The target was a HEPN AbiU2-like domain-containing protein from Pseudomonadota.

Target sequence: MTTLSFENRDMLYSLSWYMSARQTALRAALSFRTQLSVTDQMDMRLHYSGYFLNLVAATELFRETTSVQPSTFETQLYSRLVFDGFQDGEANYSYIRELRNAVVHRGLNITSALHIDGNFPMVLAEPKVQNQSRKKTFVAFDKYLLHIIEKCESVVGLVMLDCLNAAGIFEAAVDVEATAAEYRDAIKQSHAMPDFAKAMALATEFKPEWAEAAHGSAMTKLREALAPCNATKPSLS

Starting minibinder sequence: GLLVRELAGEIADEAEMRALYDRIKAKGDPPDESSDDFLQLMAQLLQAYVQSGDTPADYDRYFAILDGFLEVNA

Folding the sequences together gives this model.
Amino acid sequence: MTTLSFENRDMLYSLSWYMSARQTALRAALSFRTQLSVTDQMDMRLHYSGYFLNLVAATELFRETTSVQPSTFETQLYSRLVFDGFQDGEANYSYIRELRNAVVHRGLNITSALHIDGNFPMVLAEPKVQNQSRKKTFVAFDKYLLHIIEKCESVVGLVMLDCLNAAGIFEAAVDVEATAAEYRDAIKQSHAMPDFAKAMALATEFKPEWAEAAHGSAMTKLREALAPCNATKPSLS
Amino acid sequence: GLLVRELAGEIADEAEMRALYDRIKAKGDPPDESSDDFLQLMAQLLQAYVQSGDTPADYDRYFAILDGFLEVNA
């Protein structure tokens, strides 16, 4: 039984944020139908771009942390992000990472080409992306961007979940005493509380049950954020 | 119980907090921590606590404490 450090908790809350934000971006991206106004086209670009920004940020958080085993995450991700005709998982991950880099740093519009399927805009995936030095080229592992997203959703969050389970994160005990101290320090430093409210809050006993329920809720939300999103093309109507 | 849940989603209001505080103090010490006024004041204090966060991670962490309080006192 391990106790979560503040660095681990901050990482887990950030992970939950990025993975939840990708869910929201995908739902919004799937809402567009023909005919697309200029505003629709701009919003569609923002949401599809937002999906990859958040997904890739979440994977980078895992690779940069000292609180889990980053080499285990990369090994599992590369072994599982493989598909028919695209058996190099590291190359497939590099494609989505460099797609995000192109969006952020080079202004790539990843929704600039599409086929209309019924009334749904099926965006064509950028077929090749290069790293910044232009010495390496990575190919899309599907023709359609939504199929790339579907493939990412079948793997990435589940690898994260497996890594967190293996690290014992969901069974870790909450450090109630440290949580109470953090709570009191935040109240003392608050610019949002009047002095009488601070005094009342500090005089009131911090109940261990608050911290325990908070931890349980946070772990539930994290599991939900890591769950695969539905990337199935919406019904025609 | 139910009233506390209904108030938890509101932005903290200093005037409401002060009114609750004054009513609680008027009844003497120690306060009745099971009373509706006390639970309402604590919900407002925890809303202000959430608003004290500087980063998205702070907000999520602080909001989890508010949720825990509400769950315990449901």

All structures and binding outcomes described here were predicted by computation, and none was measured in an experiment.

The first mutant, F38L+D67E+G68W, scored below the starting design, which remained the baseline. The binder's Phe38 had rested against target Met200, Asp67 had formed a salt bridge with target Lys221, and Gly68 had grazed target Trp210, Ala213 and Ala214. The mutant could not be placed reliably on the target. Tryptophan may have been too bulky for the glycine's position, but the substitutions were not tested separately.

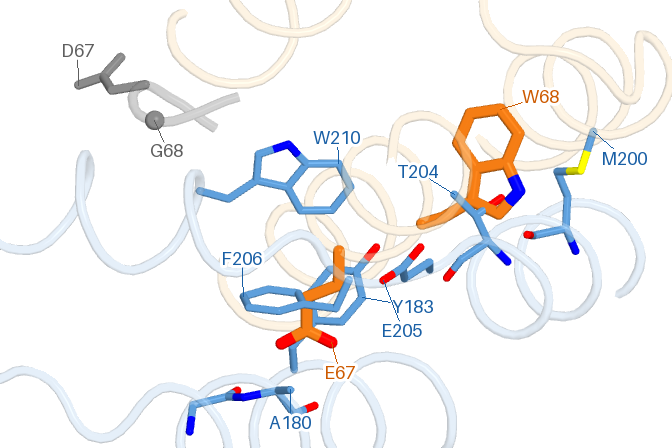
G68W and D67E are shown with the mutant laid onto the earlier pose, with old side chains gray, new ones orange, and target residues, including Tyr183, Phe206 and Trp210, blue. In every panel, a dashed line is a polar contact in that particular model; a bond that most other predictions lack is treated as absent in the text.

Y62W, in the binder's fourth helix, was disfavored by the calculation. Tyr62 had leaned on target Ala186, and with tryptophan there the binding geometry became uncertain. The wider ring may have fitted poorly against that target helix, and the tyrosine stayed.

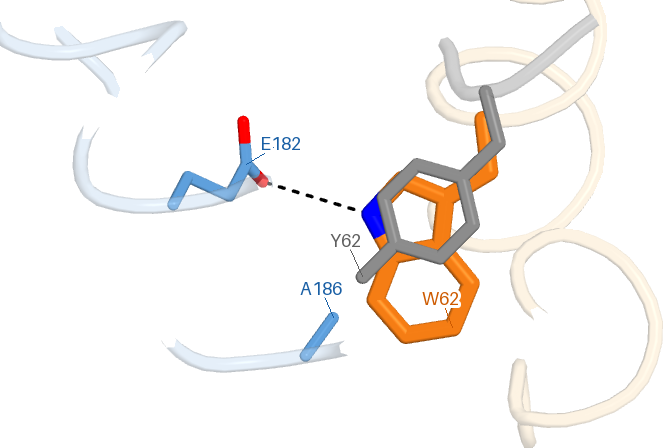
Y62W is shown with target Glu182 and Ala186.

F38A+F63I+E71P was expected to reduce affinity and was set aside. In the binder, Phe38 had met target Met200, Phe63 had lacked a consistent partner, and Glu71 had only brushed target Ala213. No dependable complex emerged. Lost hydrophobic surface or a proline disturbing the fourth helix could each have been responsible.

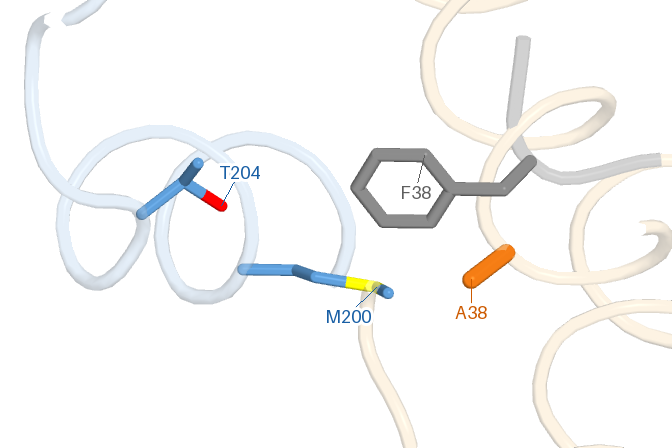
F38A is shown with target Met200 and Thr204.

S52T scored above the baseline and took its place. At the end of the binder's third helix, Ser52 had touched target Ser190 and hydrogen-bonded to it. Threonine kept the contact but showed no hydrogen bond in this model, so the contacts did not explain the gain.

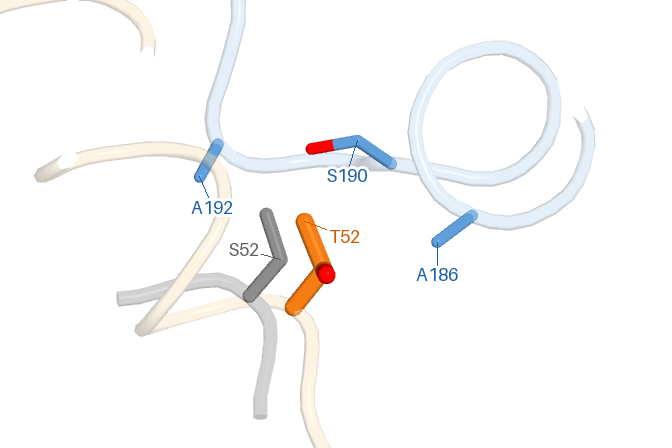
S52T appears with target Ala186, Ser190 and Ala192.

The calculation strongly disfavored I65Y, and the baseline kept its isoleucine. Ile65, on the binder's fourth helix, had made a hydrophobic contact with target Phe206. The mutant had no trustworthy placement, which suggested that the longer, hydroxyl-bearing side chain was hard to accommodate in this sequence.

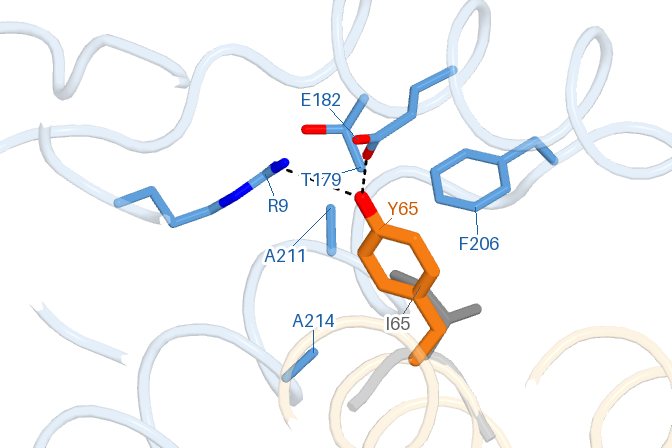
I65Y is drawn with target residues including Arg9, Glu182 and Phe206.

M17L scored below the baseline and was dropped. From the binder's second helix, Met17 had reached the ring of target Phe196, whereas the leucine mutant gave no well-defined complex. Both side chains are hydrophobic, so methionine's reach and flexibility may have mattered.

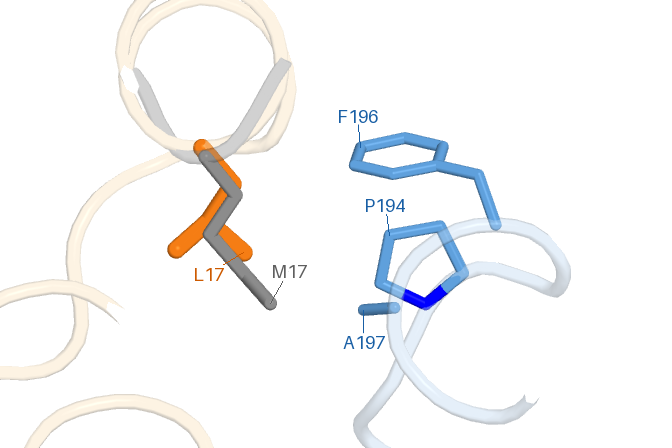
M17L is shown with target Pro194, Phe196 and Ala197.

L45S was expected to enhance affinity and was carried forward. Leu45, in the binder's third helix, had pressed against target Ala197 and Ala201, while serine only skimmed target Met193, Ala197 and Met200. Elsewhere, binder Met17 gained contact with target Pro194, and binder Tyr49 with target Ile187 and Met193. Binder Ile24 and Tyr62 parted from target Met200 and Glu182, respectively. The smaller side chain may have let neighboring surfaces settle together more comfortably.

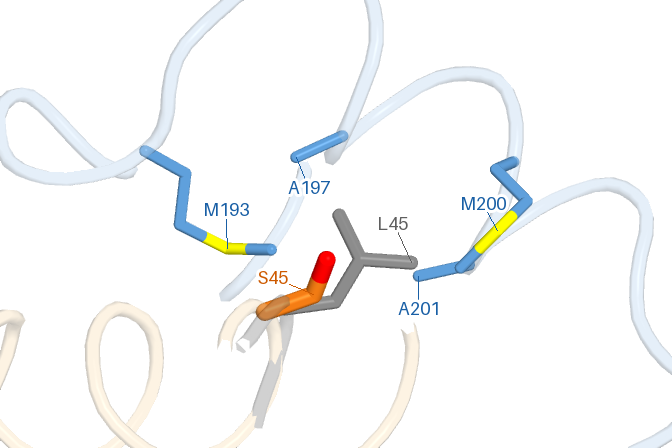
L45S appears with target Met193, Ala197, Met200 and Ala201.

T52H was disfavored, leaving the baseline unchanged. In the current model, binder Thr52 both touched target Ser190 and hydrogen-bonded to it, but histidine found no lasting partner. Target Met193 also traded its contact with binder Ala48 for one with Ser45. The imidazole ring was probably too large to sit against this target loop as a small hydroxyl side chain could.

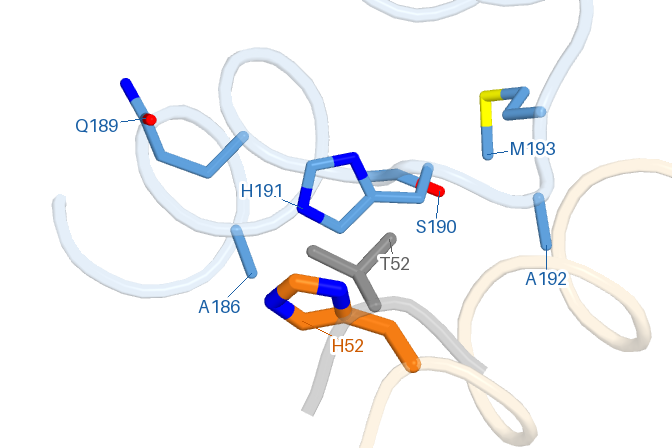
T52H is drawn with target residues including Ser190, His191 and Met193.

D60N scored far above the baseline and replaced it. Asp60, in the binder's fourth helix, had lain against target Tyr13. Asparagine preserved that contact and added a hydrogen bond to the same residue's backbone, while binder Tyr59 came against target Trp17. An amide can donate a hydrogen bond where a carboxylate cannot, and it is easier to bury, which plausibly explained so large a gain from so similar a shape.

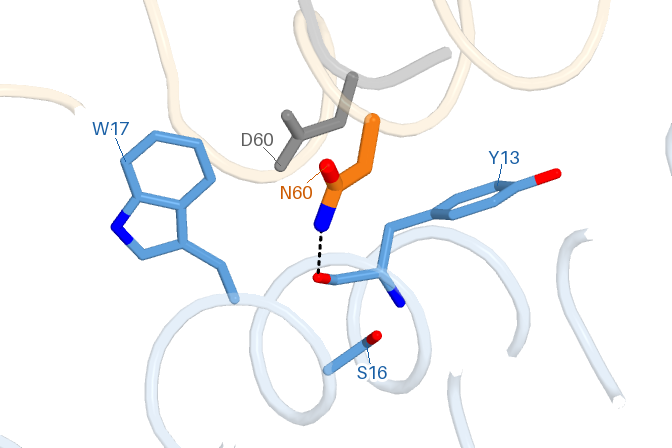
D60N is shown with target Tyr13, Ser16 and Trp17.

Y49L scored about level with the baseline and was not adopted. On the binder's third helix, leucine retained the tyrosine's contacts with target Tyr183, Ile187 and Met193 and added Ala186. Among other shifts, target Met200 exchanged binder Leu41 and Met42 for Tyr21 and Ile24, and binder Ile65 left target Phe206. The patch facing position 49 seemed to accept either aromatic or aliphatic bulk.

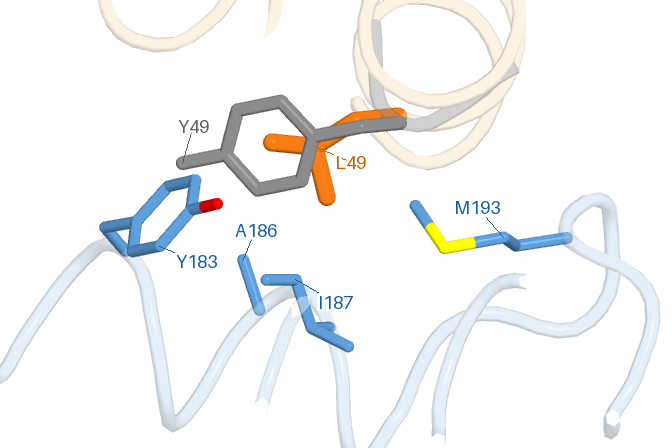
Y49L appears with target Tyr183, Ala186, Ile187 and Met193.

P56W was expected to reduce affinity sharply, so proline stayed. Both residues contacted target Trp17 from the start of the binder's fourth helix. Target Met200 swapped binder Met42 for Tyr21, and binder Asp58 moved away from the like charge of target Asp10. These changes did not account for the large penalty, though proline may have been better at shaping the helix's first turn.

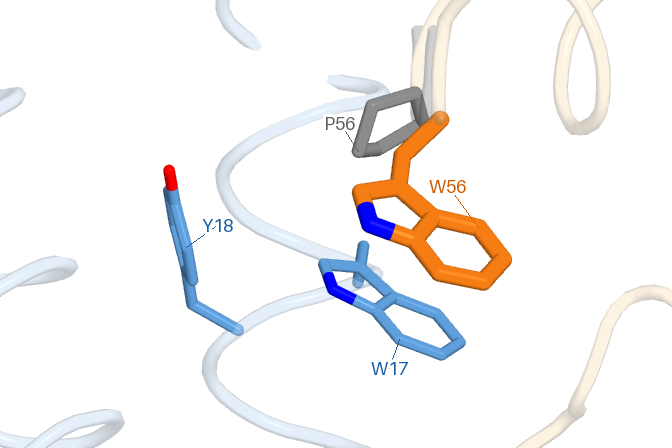
P56W is shown with target Trp17 and Tyr18.

N60V scored far below the baseline and was rejected. Binder Asn60 had rested on target Tyr13 and bonded to its backbone, and with valine no reliable binding arrangement was found. Valine's side chain cannot form hydrogen bonds, so the result supported the inference that the amide mattered beyond simply removing aspartate's charge.

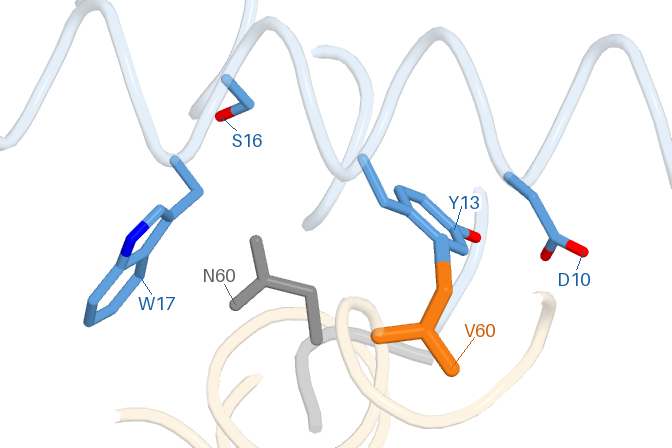
N60V is drawn with target Asp10, Tyr13, Ser16 and Trp17.

R5H+S45Y+Y62M was heavily disfavored by the calculation and was not kept. Binder position 5 made no sustained target contact with either residue. Binder Tyr45 pressed on target Met193, Ala197, Met200 and Ala201, a surface serine had scarcely reached, while binder Met62 retained only a glancing contact with target Ala186. Binder Tyr49 lost target Ile187 and Met193. Bulk at position 45 may have propped the surfaces apart, consistent with L45S, although no single substitution could be blamed.

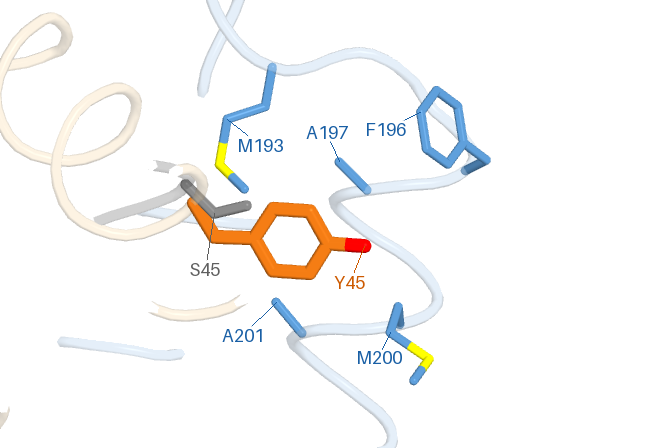
S45Y is shown with target Met193, Phe196, Ala197, Met200 and Ala201.

R18L left the expected affinity essentially unchanged, and arginine was retained. Either side chain lay against target Phe196 from the binder's second helix, suggesting that this contact needed some surface against the ring but did not depend on a positive charge.

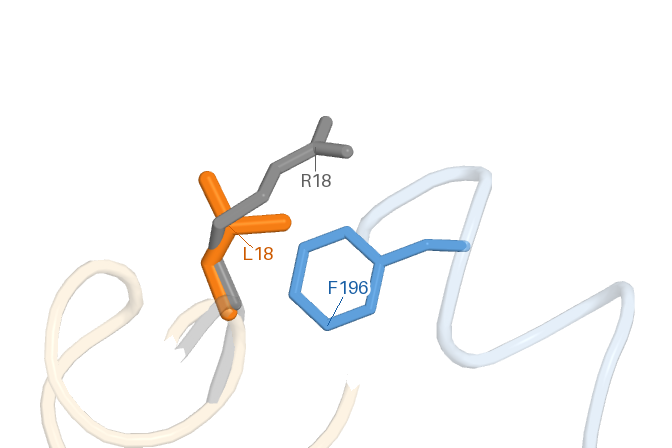
R18L appears with target Phe196.

Y49L+T52S+I65Y was favored by the calculation and became the baseline. Binder Leu49 contacted target Ala186, Ile187 and Met193 but gave up Tyr183. Binder Tyr65 kept the isoleucine's contact with target Tyr183 and lost the one with Phe206. The restored binder Ser52 maintained the hydrogen bond to target Ser190, touched His191 and bonded to the backbone of His191 and Ala192.

Y49L alone had been neutral, and in earlier backgrounds I65Y had been strongly disfavored and serine had scored below threonine. The effects therefore appeared to depend on context. Perhaps shrinking binder position 49 made room for Tyr65 near target Tyr183, but the gain could be assigned only to the combination.

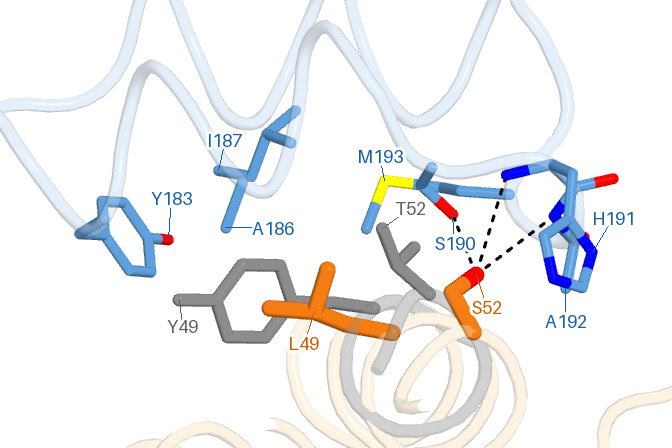
T52S and Y49L are drawn with target residues including Tyr183, Ile187, Ser190, His191 and Ala192.

N73D scored on a par with the baseline, which was kept. Near the binder's C-terminus, Asn73 had only brushed target Trp210. Aspartate hydrogen-bonded to it and formed a salt bridge with target Lys207. However, binder Glu33 lost its own bridge to that lysine, and binder Met42 lost contact with the tryptophan, so the new interactions may merely have replaced old ones.

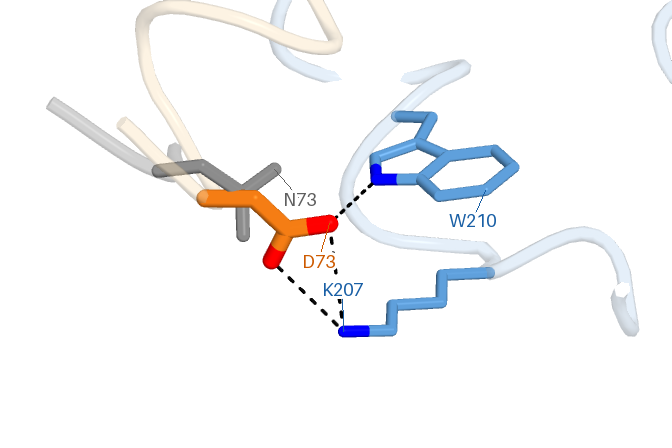
N73D is shown with target Lys207 and Trp210.

A64E was expected to reduce affinity greatly and was discarded. Ala64, on the binder's fourth helix, had sat against target Ala214. Glutamate instead reached target Tyr13, Ser217 and Ala218, with a hydrogen bond to Ser217 and a salt bridge to Lys221. Meanwhile, target His191 lost its contact with binder Ser52 and its hydrogen bond with binder Asp54. The cost of fitting a long, charged side chain into a tight space probably outweighed the added interactions.

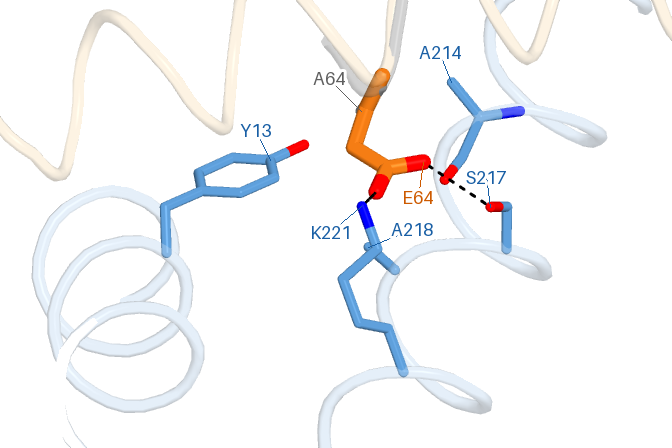
A64E appears with target Tyr13, Ala214, Ser217, Ala218 and Lys221.

The best design overall differed from the start by L45S+Y49L+D60N+I65Y, with position 52 back at serine. It scored far above the starting design, and its interface was predicted with confidence.

Final sequence: GLLVRELAGEIADEAEMRALYDRIKAKGDPPDESSDDFLQLMAQSLQALVQSGDTPADYNRYFAYLDGFLEVNA

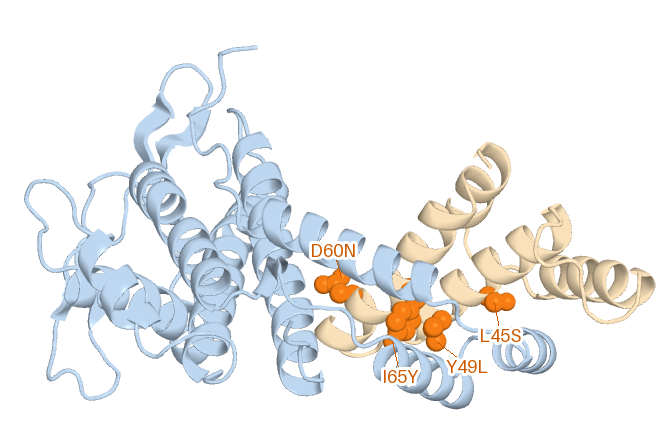
The whole final complex is shown with the target pale blue, the binder pale orange, and the side chains that differ from the start as orange spheres.

Taken together, the predictions favored a broad hydrophobic interface with well-placed neutral hydrogen-bonding groups. The clearest preference was for asparagine at binder position 60, facing the backbone of target Tyr13. A small hydroxyl side chain suited binder position 52 beside the target loop at Ser190, and small residues were preferred at binder positions 45 and 64. Binder position 49 accepted leucine or tyrosine against target Ile187 and Met193, while binder Tyr65 was favored only in the design that also had Leu49 and Ser52.

Around these sites, the favored binder covered target Phe196 with Met17, Arg18 and Tyr21, and target Met200 with Tyr21, Ile24, Phe38 and Leu41. It also kept Pro56 against target Trp17 and Tyr62 against target Ala186. The predictions argued against leucine at binder position 17, histidine at 52, tryptophan at 56 or 62, aspartate or valine at 60, and glutamate at 64, where even a new salt bridge came with much lower expected affinity.